# A nanobody against a MarR family transcriptional regulator

The target is a MarR family transcriptional regulator from Bacillota.

Target sequence: MGDDSAKLVIALSRSYNVLFTLIEKNVRNYGLTVSEFGVLEALLHKGELPVQKLCEKVLVTSGSMTYIVNKLEEKGYVKRYKCEKDARIWLVRLTGPGHEFISKIYPQHEDFLRTILSEIDAAEKADLIESLFRMKDILERKP

Starting nanobody, numbered sequentially along the chain: QVQLQESGGGLVQPGGSLRLSCAASGTGSFSDVVGWYRQAPGKERELVASILLSGSGDYAESVEGRFTISRDNVKNTLYLQMNSLKPEDTAMYYCRDLETRSWGQGTQVTVSS

Co-folded model of the target and the binder:
Amino acid sequence: MGDDSAKLVIALSRSYNVLFTLIEKNVRNYGLTVSEFGVLEALLHKGELPVQKLCEKVLVTSGSMTYIVNKLEEKGYVKRYKCEKDARIWLVRLTGPGHEFISKIYPQHEDFLRTILSEIDAAEKADLIESLFRMKDILERKP
Amino acid sequence: QVQLQESGGGLVQPGGSLRLSCAASGTGSFSDVVGWYRQAPGKERELVASILLSGSGDYAESVEGRFTISRDNVKNTLYLQMNSLKPEDTAMYYCRDLETRSWGQGTQVTVSS
């Protein structure tokens, strides 16, 4: 009589790795790393954001975020500046070219995701989404 | 903790239209993945439409082309525009935040001549 916790961890980690290997290959075709794409996506859908919020969304440290934002500024896609009301807060926004770029490639990314996940039917996707969000909620309560 | 409240239900004749709203309140806002469900008497709840923060929506086959889901991220409100209503659309309609797994209280839609 076994507890399936270890099998769950294996299934999740192996699935994640395969999925994000495919995503990485796809976003590299746009000249981006996954983290750079994640920043542009977040800014496209949520507007300008504090660096801390970007770190939470993209799941990286503030040091790593600084590097990512530097690379995106070099590409002309984002700008950063200090918040007028609190100079300790850095804000990041899309430039015009950045907005244009991510707006063009994001629908292609959605099509890519649809394609690689197409053999999982809608009902099974819905069940997985429900289970994964439940697991996230349970784990967030742990010390 | 987000609290969800639907409104806009009512009695309408076949072929008519209704617009449902769902306001999110409390200490949170809608998550990235939200949607509308419905439950007819004696049946299980079924997904009607869902929408991402991006505005990309997906629809159940039975409502595609007739219903439009939308969200206003500033007002923190979710909408369902229902056109060309049919008697089989009669149900209690529920707003749901799929990430927090929160449900609203529901709003009744009745399509009857």

None of these binders has been made or tested, so every structure and binding outcome here is a prediction.

## CDR1 and the target's Lys57

Step 1 is Asp32Asn, in the binder's CDR1, and what it produces is weaker predicted binding. In the starting design, which is our first baseline, Asp32 forms a salt bridge with the target's Lys57. The mutant cannot be placed reliably on the target, so its contacts are unknown. Asparagine keeps roughly the shape of aspartate but lacks its charge, which suggests that the charge matters. Asp32 stays.

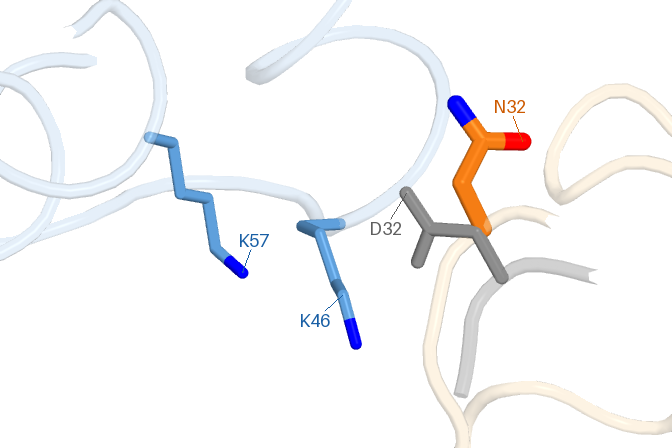
Asp32Asn beside the target's Lys46 and Lys57, with the old side chain in gray, the new one in orange and target residues in blue. Throughout, dashed lines are the polar contacts of just the one model drawn; only those that persist from model to model count as bonds in the text.

## The CDR2 and CDR3 contacts

Step 2 is Ser56Leu/Glu99Phe, and my read of the prediction is a probable loss in affinity. In the baseline, Ser56 of CDR2 hydrogen-bonds to the target's Glu110, while Glu99 of CDR3 rests against the target's Phe133. Leucine's side chain cannot make that hydrogen bond, but with two mutations and no dependable model of the complex, we cannot divide the blame. Neither is kept.

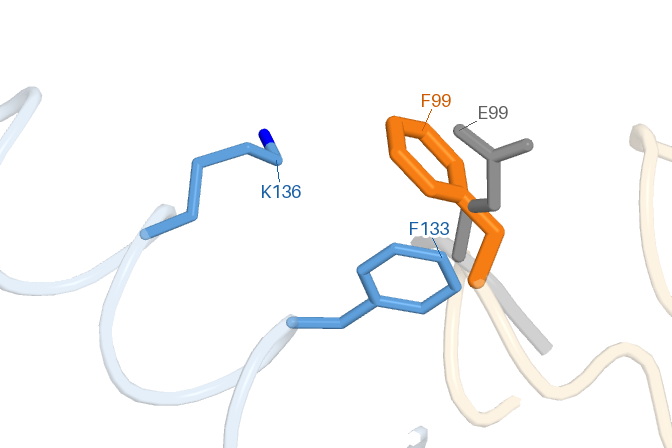
Glu99Phe with the target's Phe133 and Lys136.

Step 3, Ser54Leu/Glu99Leu, is predicted to be unfavorable for binding. The binder's Ser54 lies against the target's His45 and Tyr106, where a leucine may be too bulky, and the second mutation again alters the side chain that meets the target's Phe133. The mutant's binding geometry is uncertain, and either change could be responsible. The baseline stands.

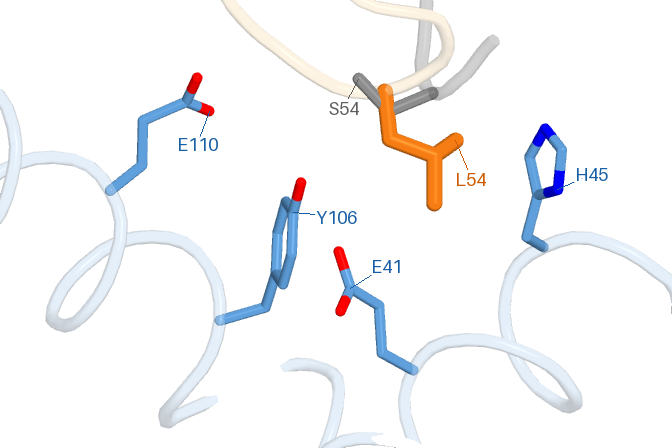
Ser54Leu among the target's Glu41, His45, Tyr106 and Glu110.

Step 4, Leu98Ala in CDR3, is flagged by the prediction as probably looser than the baseline. Leu98 only grazes the target's Phe133, yet trimming it leaves no well-defined complex. So slight a contact does not explain the loss, although the side chain might help support the loop. Leucine is retained.

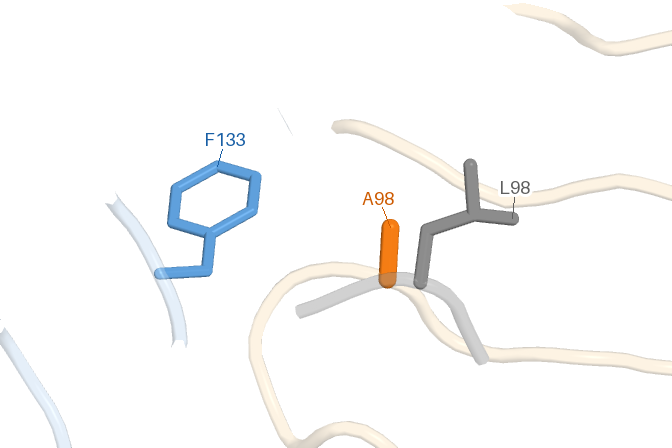
Leu98Ala next to the target's Phe133.

For step 5, Glu99Trp, the computed affinity shows a decline from the baseline. Setting an aromatic ring beside the target's Phe133 is chemically plausible, but the original glutamate already touches that residue, and the tryptophan version finds no convincing fit. A neighboring phenylalanine does not guarantee room for another ring. The mutation is dropped.

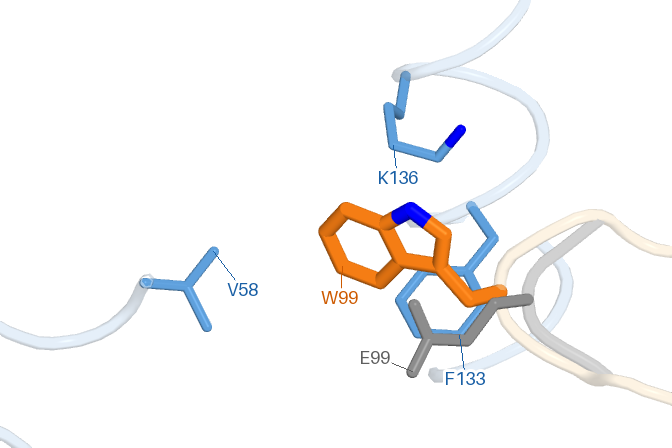
Glu99Trp with the target's Val58, Phe133 and Lys136.

In step 6, modeling suggests that with Leu53Ile/Leu98Asn the binder retains about the same affinity. Ile53 in CDR2 sits against the target's His45 and Lys46, just as the leucine does. Asn98 makes fuller contact with the target's Phe133 than Leu98 does. Both mutations could be neutral, or their effects could cancel. With no net gain, the pair is not carried forward.

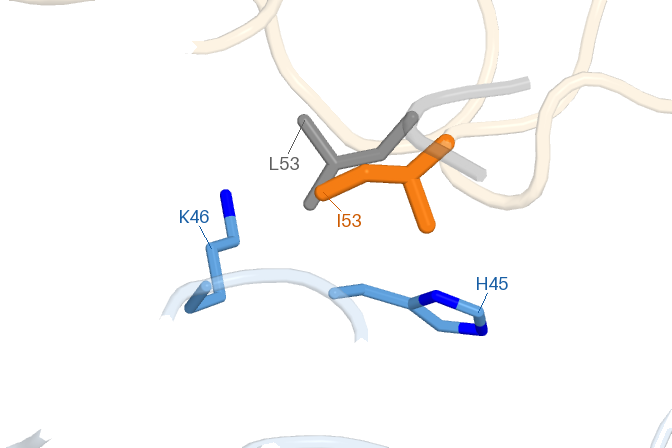
Leu53Ile beside the target's His45 and Lys46.

Step 7 takes Glu99Phe alone, and what it yields is weaker predicted binding. The baseline's contact between Glu99 and the target's Phe133 gives way to a complex too uncertain to interpret, so this half of step 2 is unfavorable by itself. Every design with a hydrophobic residue at position 99 has fared worse, which suggests that the glutamate's charge or polarity contributes something beyond simple packing. Glu99 stays.

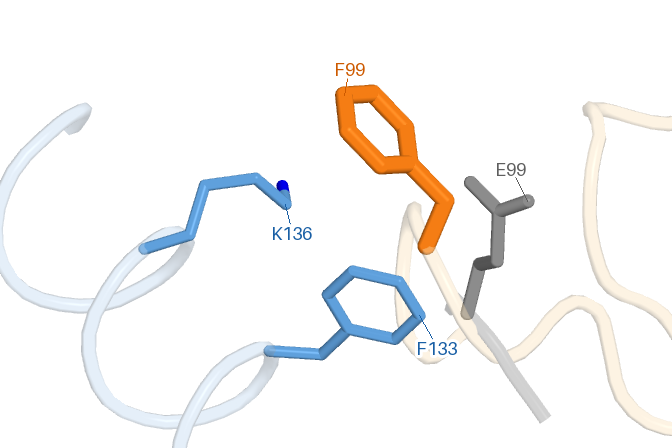
Glu99Phe near the target's Phe133 and Lys136.

Step 8 is Arg101Lys, which I read from the modeling as a probable loss in affinity. Arg101 in CDR3 forms a salt bridge with the target's Glu130 and lies along the target's Arg134 despite their like charges. The lysine variant gives no trustworthy contacts to compare. Because lysine is also positive, the likely difference is arginine's flat guanidinium group, which can stack and donate hydrogen bonds in several directions. The arginine is kept.

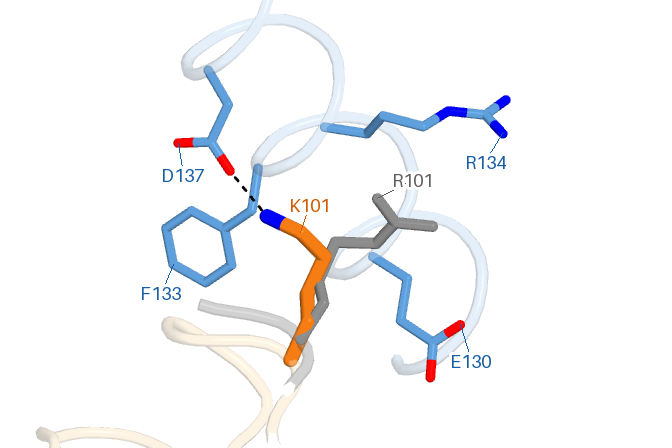
Arg101Lys with the target's Glu130, Phe133, Arg134 and Asp137.

Step 9, Ser56Thr, is predicted to be about neutral for binding. Threonine keeps a hydroxyl group, and the hydrogen bond to the target's Glu110 survives. The extra methyl group appears to be tolerated without adding anything, so the starting design remains the baseline.

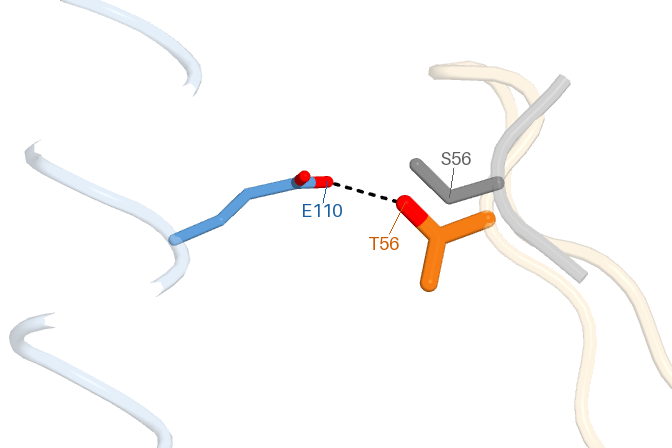
Ser56Thr beside the target's Glu110.

## In and around CDR1

Step 10, Phe30Leu/Gly55Asn, is flagged in the modeling as probably tighter than the baseline. Neither position 30 in CDR1 nor position 55 in CDR2 holds a consistent contact with the target, before or after. The new contact appears over in CDR3, where Leu98 now leans on the target's Ile129. The effect may be indirect, perhaps through a shift in how the loops sit, and neither mutation can be credited alone. Both enter the new baseline.

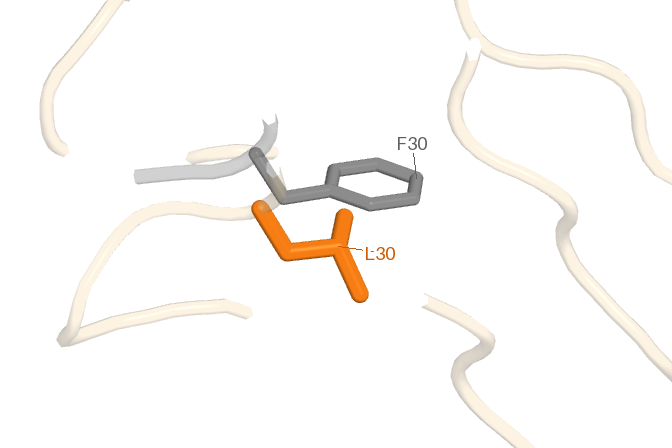
Phe30Leu, with no target residue near enough to be drawn.

For step 11, Asp32Thr, predicted affinity declines from the new baseline. In that baseline, Asp32 forms salt bridges with both Lys46 and Lys57 of the target. The mutant's position on the target is unresolved, but a neutral threonine cannot replace those charge pairs. This agrees with step 1 in pointing to a need for negative charge here, and Asp32 stays.

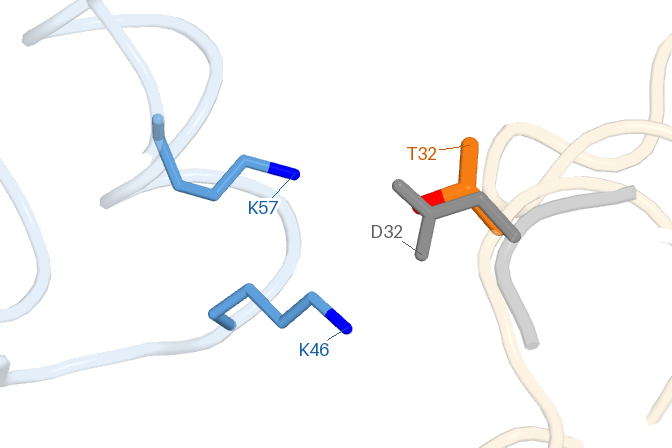
Asp32Thr with the target's Lys46 and Lys57.

In step 12, modeling suggests that with Asp32Glu/Leu98Lys the binder loses a great deal of affinity. No reliable complex emerges, so we can reason only from the old contacts. Glutamate keeps the charge that pairs with the target's Lys46 and Lys57, but its extra length may misplace it. Lysine brings a charge to where Leu98 meets the target's hydrophobic Ile129. Either or both could account for the large drop, and both are discarded.

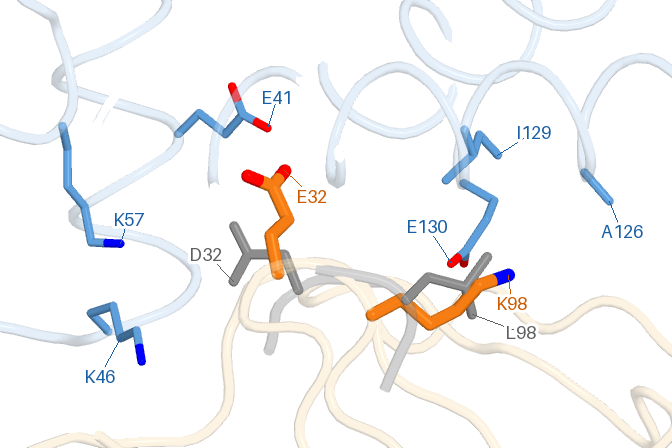
Asp32Glu/Leu98Lys with the target's Glu41, Lys46, Lys57, Ala126, Ile129 and Glu130.

## CDR3 and the helix around the target's Glu130

Step 13 is Arg96Leu, and what it produces in the model is weaker binding. The binder's Arg96 forms a salt bridge with the target's Glu130, whereas Leu96 makes no lasting contact with the target. Losing that charge pair is the simplest explanation, since a shorter, nonpolar side chain has little to offer a carboxylate. Arg96 is retained.

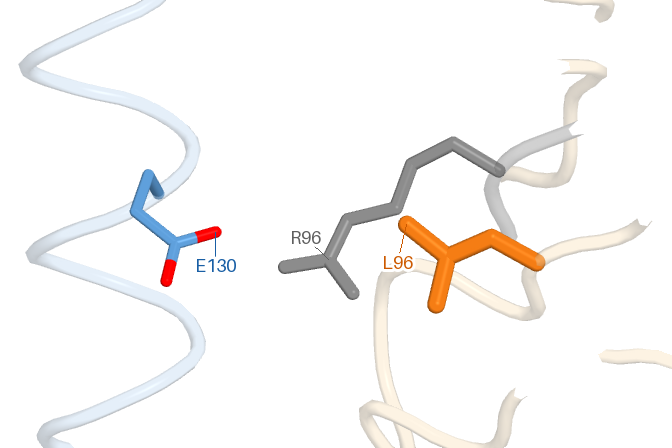
Arg96Leu beside the target's Glu130.

Step 14 is Leu98Phe, and my read of the prediction is a probable gain in affinity. Leu98 touches the target's Ile129, and Phe98 keeps that contact while extending across the target's Glu130 and Phe133. The larger side chain seems to cover more of the helix face, consistent with the loss on shortening it to alanine in step 4. Phe98 joins the baseline.

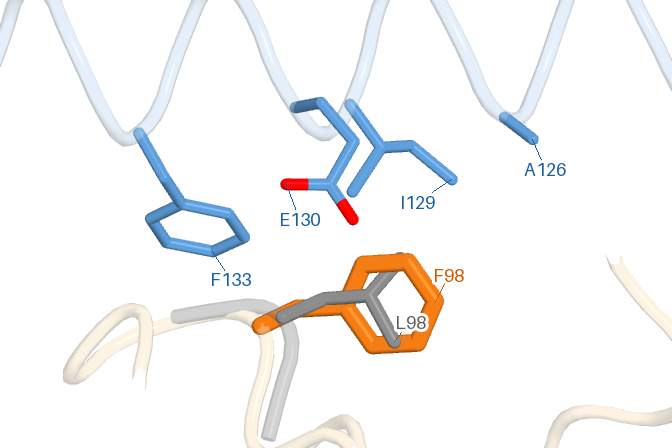
Leu98Phe with the target's Ala126, Ile129, Glu130 and Phe133.

## CDR2 and the wider helical surface

Step 15, Leu53Ile alone, is predicted to be favorable for binding. Both side chains rest against the target's His45 and Lys46, so the contacts do not explain the gain. Isoleucine branches closer to the backbone and may subtly alter the fit. The same mutation brings no net benefit in step 6, but there it comes with Leu98Asn and on a different baseline, so context may matter. This time Ile53 is carried forward.

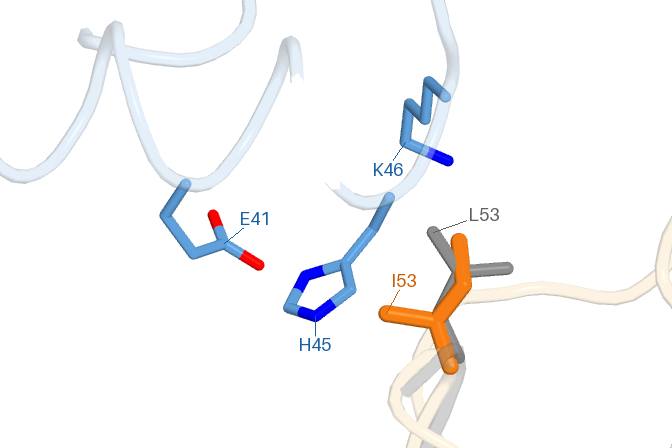
Leu53Ile with the target's Glu41, His45 and Lys46.

Step 16, Ser54Asn, is flagged by the prediction as probably looser than the baseline. By now Ser54 touches the target's His45 and Tyr106 and hydrogen-bonds to its Glu110. Asn54 keeps all of this and adds a hydrogen bond to Tyr106, so the contacts alone do not account for the loss. Accommodating a larger amide and stripping away its water may cost more than the new bond returns. Ser54 stays.

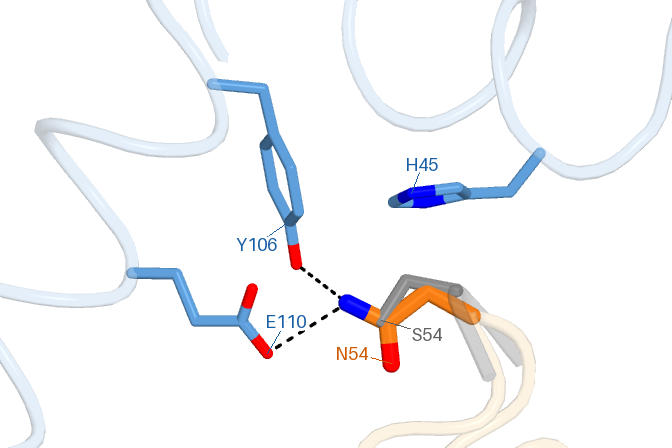
Ser54Asn among the target's His45, Tyr106 and Glu110.

For step 17, Ser54His/Ser56His, the computed affinity falls below the baseline. His54 still touches the target's His45 but loses the serine's contact with Tyr106 and its hydrogen bond to Glu110. Ser56 hydrogen-bonds to the target's Glu110 and Arg114, whereas His56 merely lies against Glu110. Elsewhere, the binder's Val33 gains contact with the target's Phe133, apparently without making up the difference. The rings probably fit this polar patch less well than small hydroxyl groups, though their separate effects are unknown. Both serines remain.

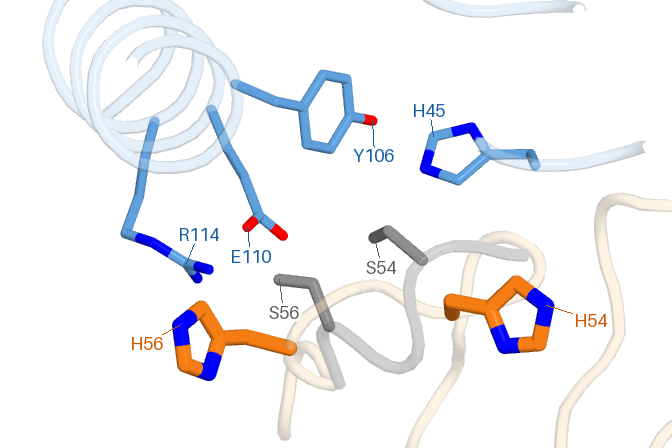
Ser54His/Ser56His with the target's His45, Tyr106, Glu110 and Arg114.

In step 18, modeling suggests that with Leu52Tyr/Phe98Met the binder gains affinity. Leu52 in CDR2 only brushes the target's Tyr106 and Glu110, while Tyr52, longer and tipped with a hydroxyl, hydrogen-bonds to the target's Glu41. The flexible Met98 keeps the contacts with the target's Ile129 and Glu130 and trades Phe133 for Ala126.

Other parts of the interface adjust too. The binder's Val33 meets the target's Phe133, and the binder's Asp58 gains a contact with the target's Ala122 and a salt bridge with its Lys125. The binder's Ser56 loses its hydrogen bond to the target's Glu110. The gain may come from either mutation or from this wider resettling, and both mutations are kept.

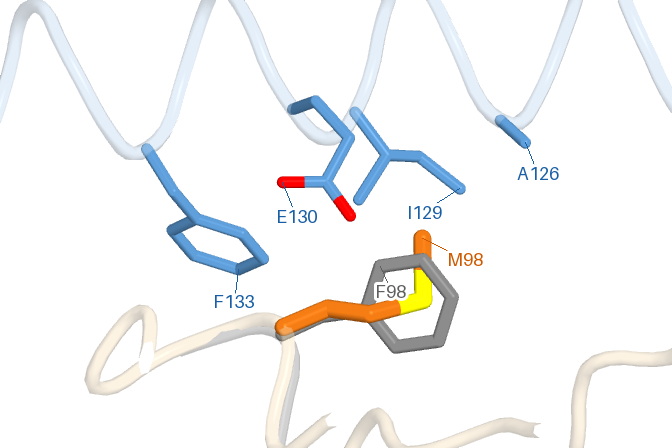
Phe98Met with the target's Ala126, Ile129, Glu130 and Phe133.

## The interface as a whole

The best design overall carries Phe30Leu/Leu52Tyr/Leu53Ile/Gly55Asn/Leu98Met. It is predicted to bind far better than the starting nanobody, and its interface is modeled with confidence.

Final sequence: QVQLQESGGGLVQPGGSLRLSCAASGTGSLSDVVGWYRQAPGKERELVASIYISNSGDYAESVEGRFTISRDNVKNTLYLQMNSLKPEDTAMYYCRDMETRSWGQGTQVTVSS

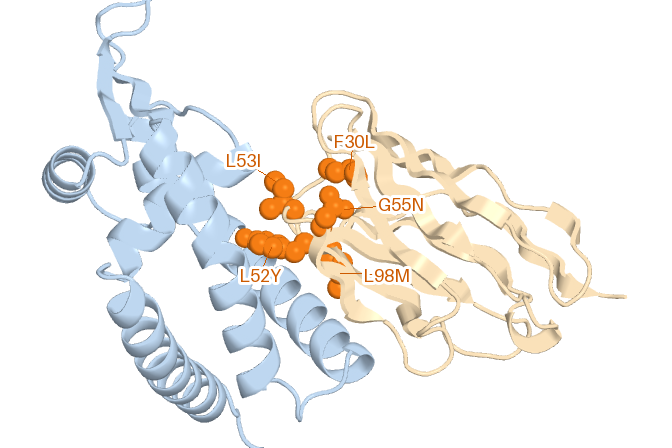
The whole final complex, with the target in pale blue, the binder in pale orange and the side chains that differ from the start as orange spheres.

Along the target's helical surface from Ala122 to Asp137, the predictions favor a sizable nonpolar side chain at binder position 98, either phenylalanine or, alongside Tyr52, methionine. Charged binder residues complete this patch. Arg96 pairs with the target's Glu130 and Asp58 with its Lys125, while Arg101 lies along its Arg134 and, in the final model, pairs with its Asp137. The binder's Val33 and Glu99 both meet the target's Phe133. The framework also takes part, though no step probes it: Tyr37 hydrogen-bonds to the target's Glu130, and Leu47 covers its Ala122 and Ala126.

Across the rest of the site, the predictions favor aspartate at binder position 32 facing the target's Lys46, and isoleucine at 53 against its His45 and Lys46. Small hydroxyl-bearing residues suit binder positions 54 and 56, near the target's Tyr106, Glu110 and Arg114, with threonine tolerated at 56. Tyr52, which reaches the target's Glu41, is supported only together with Met98, and Leu30 and Asn55 likewise only as a pair.

The predictions argue against neutralizing the binder's Asp32 or Arg96, exchanging Arg101 for lysine, making position 99 hydrophobic, cutting position 98 back to alanine or enlarging Ser54. They argue most strongly against the combination Asp32Glu/Leu98Lys.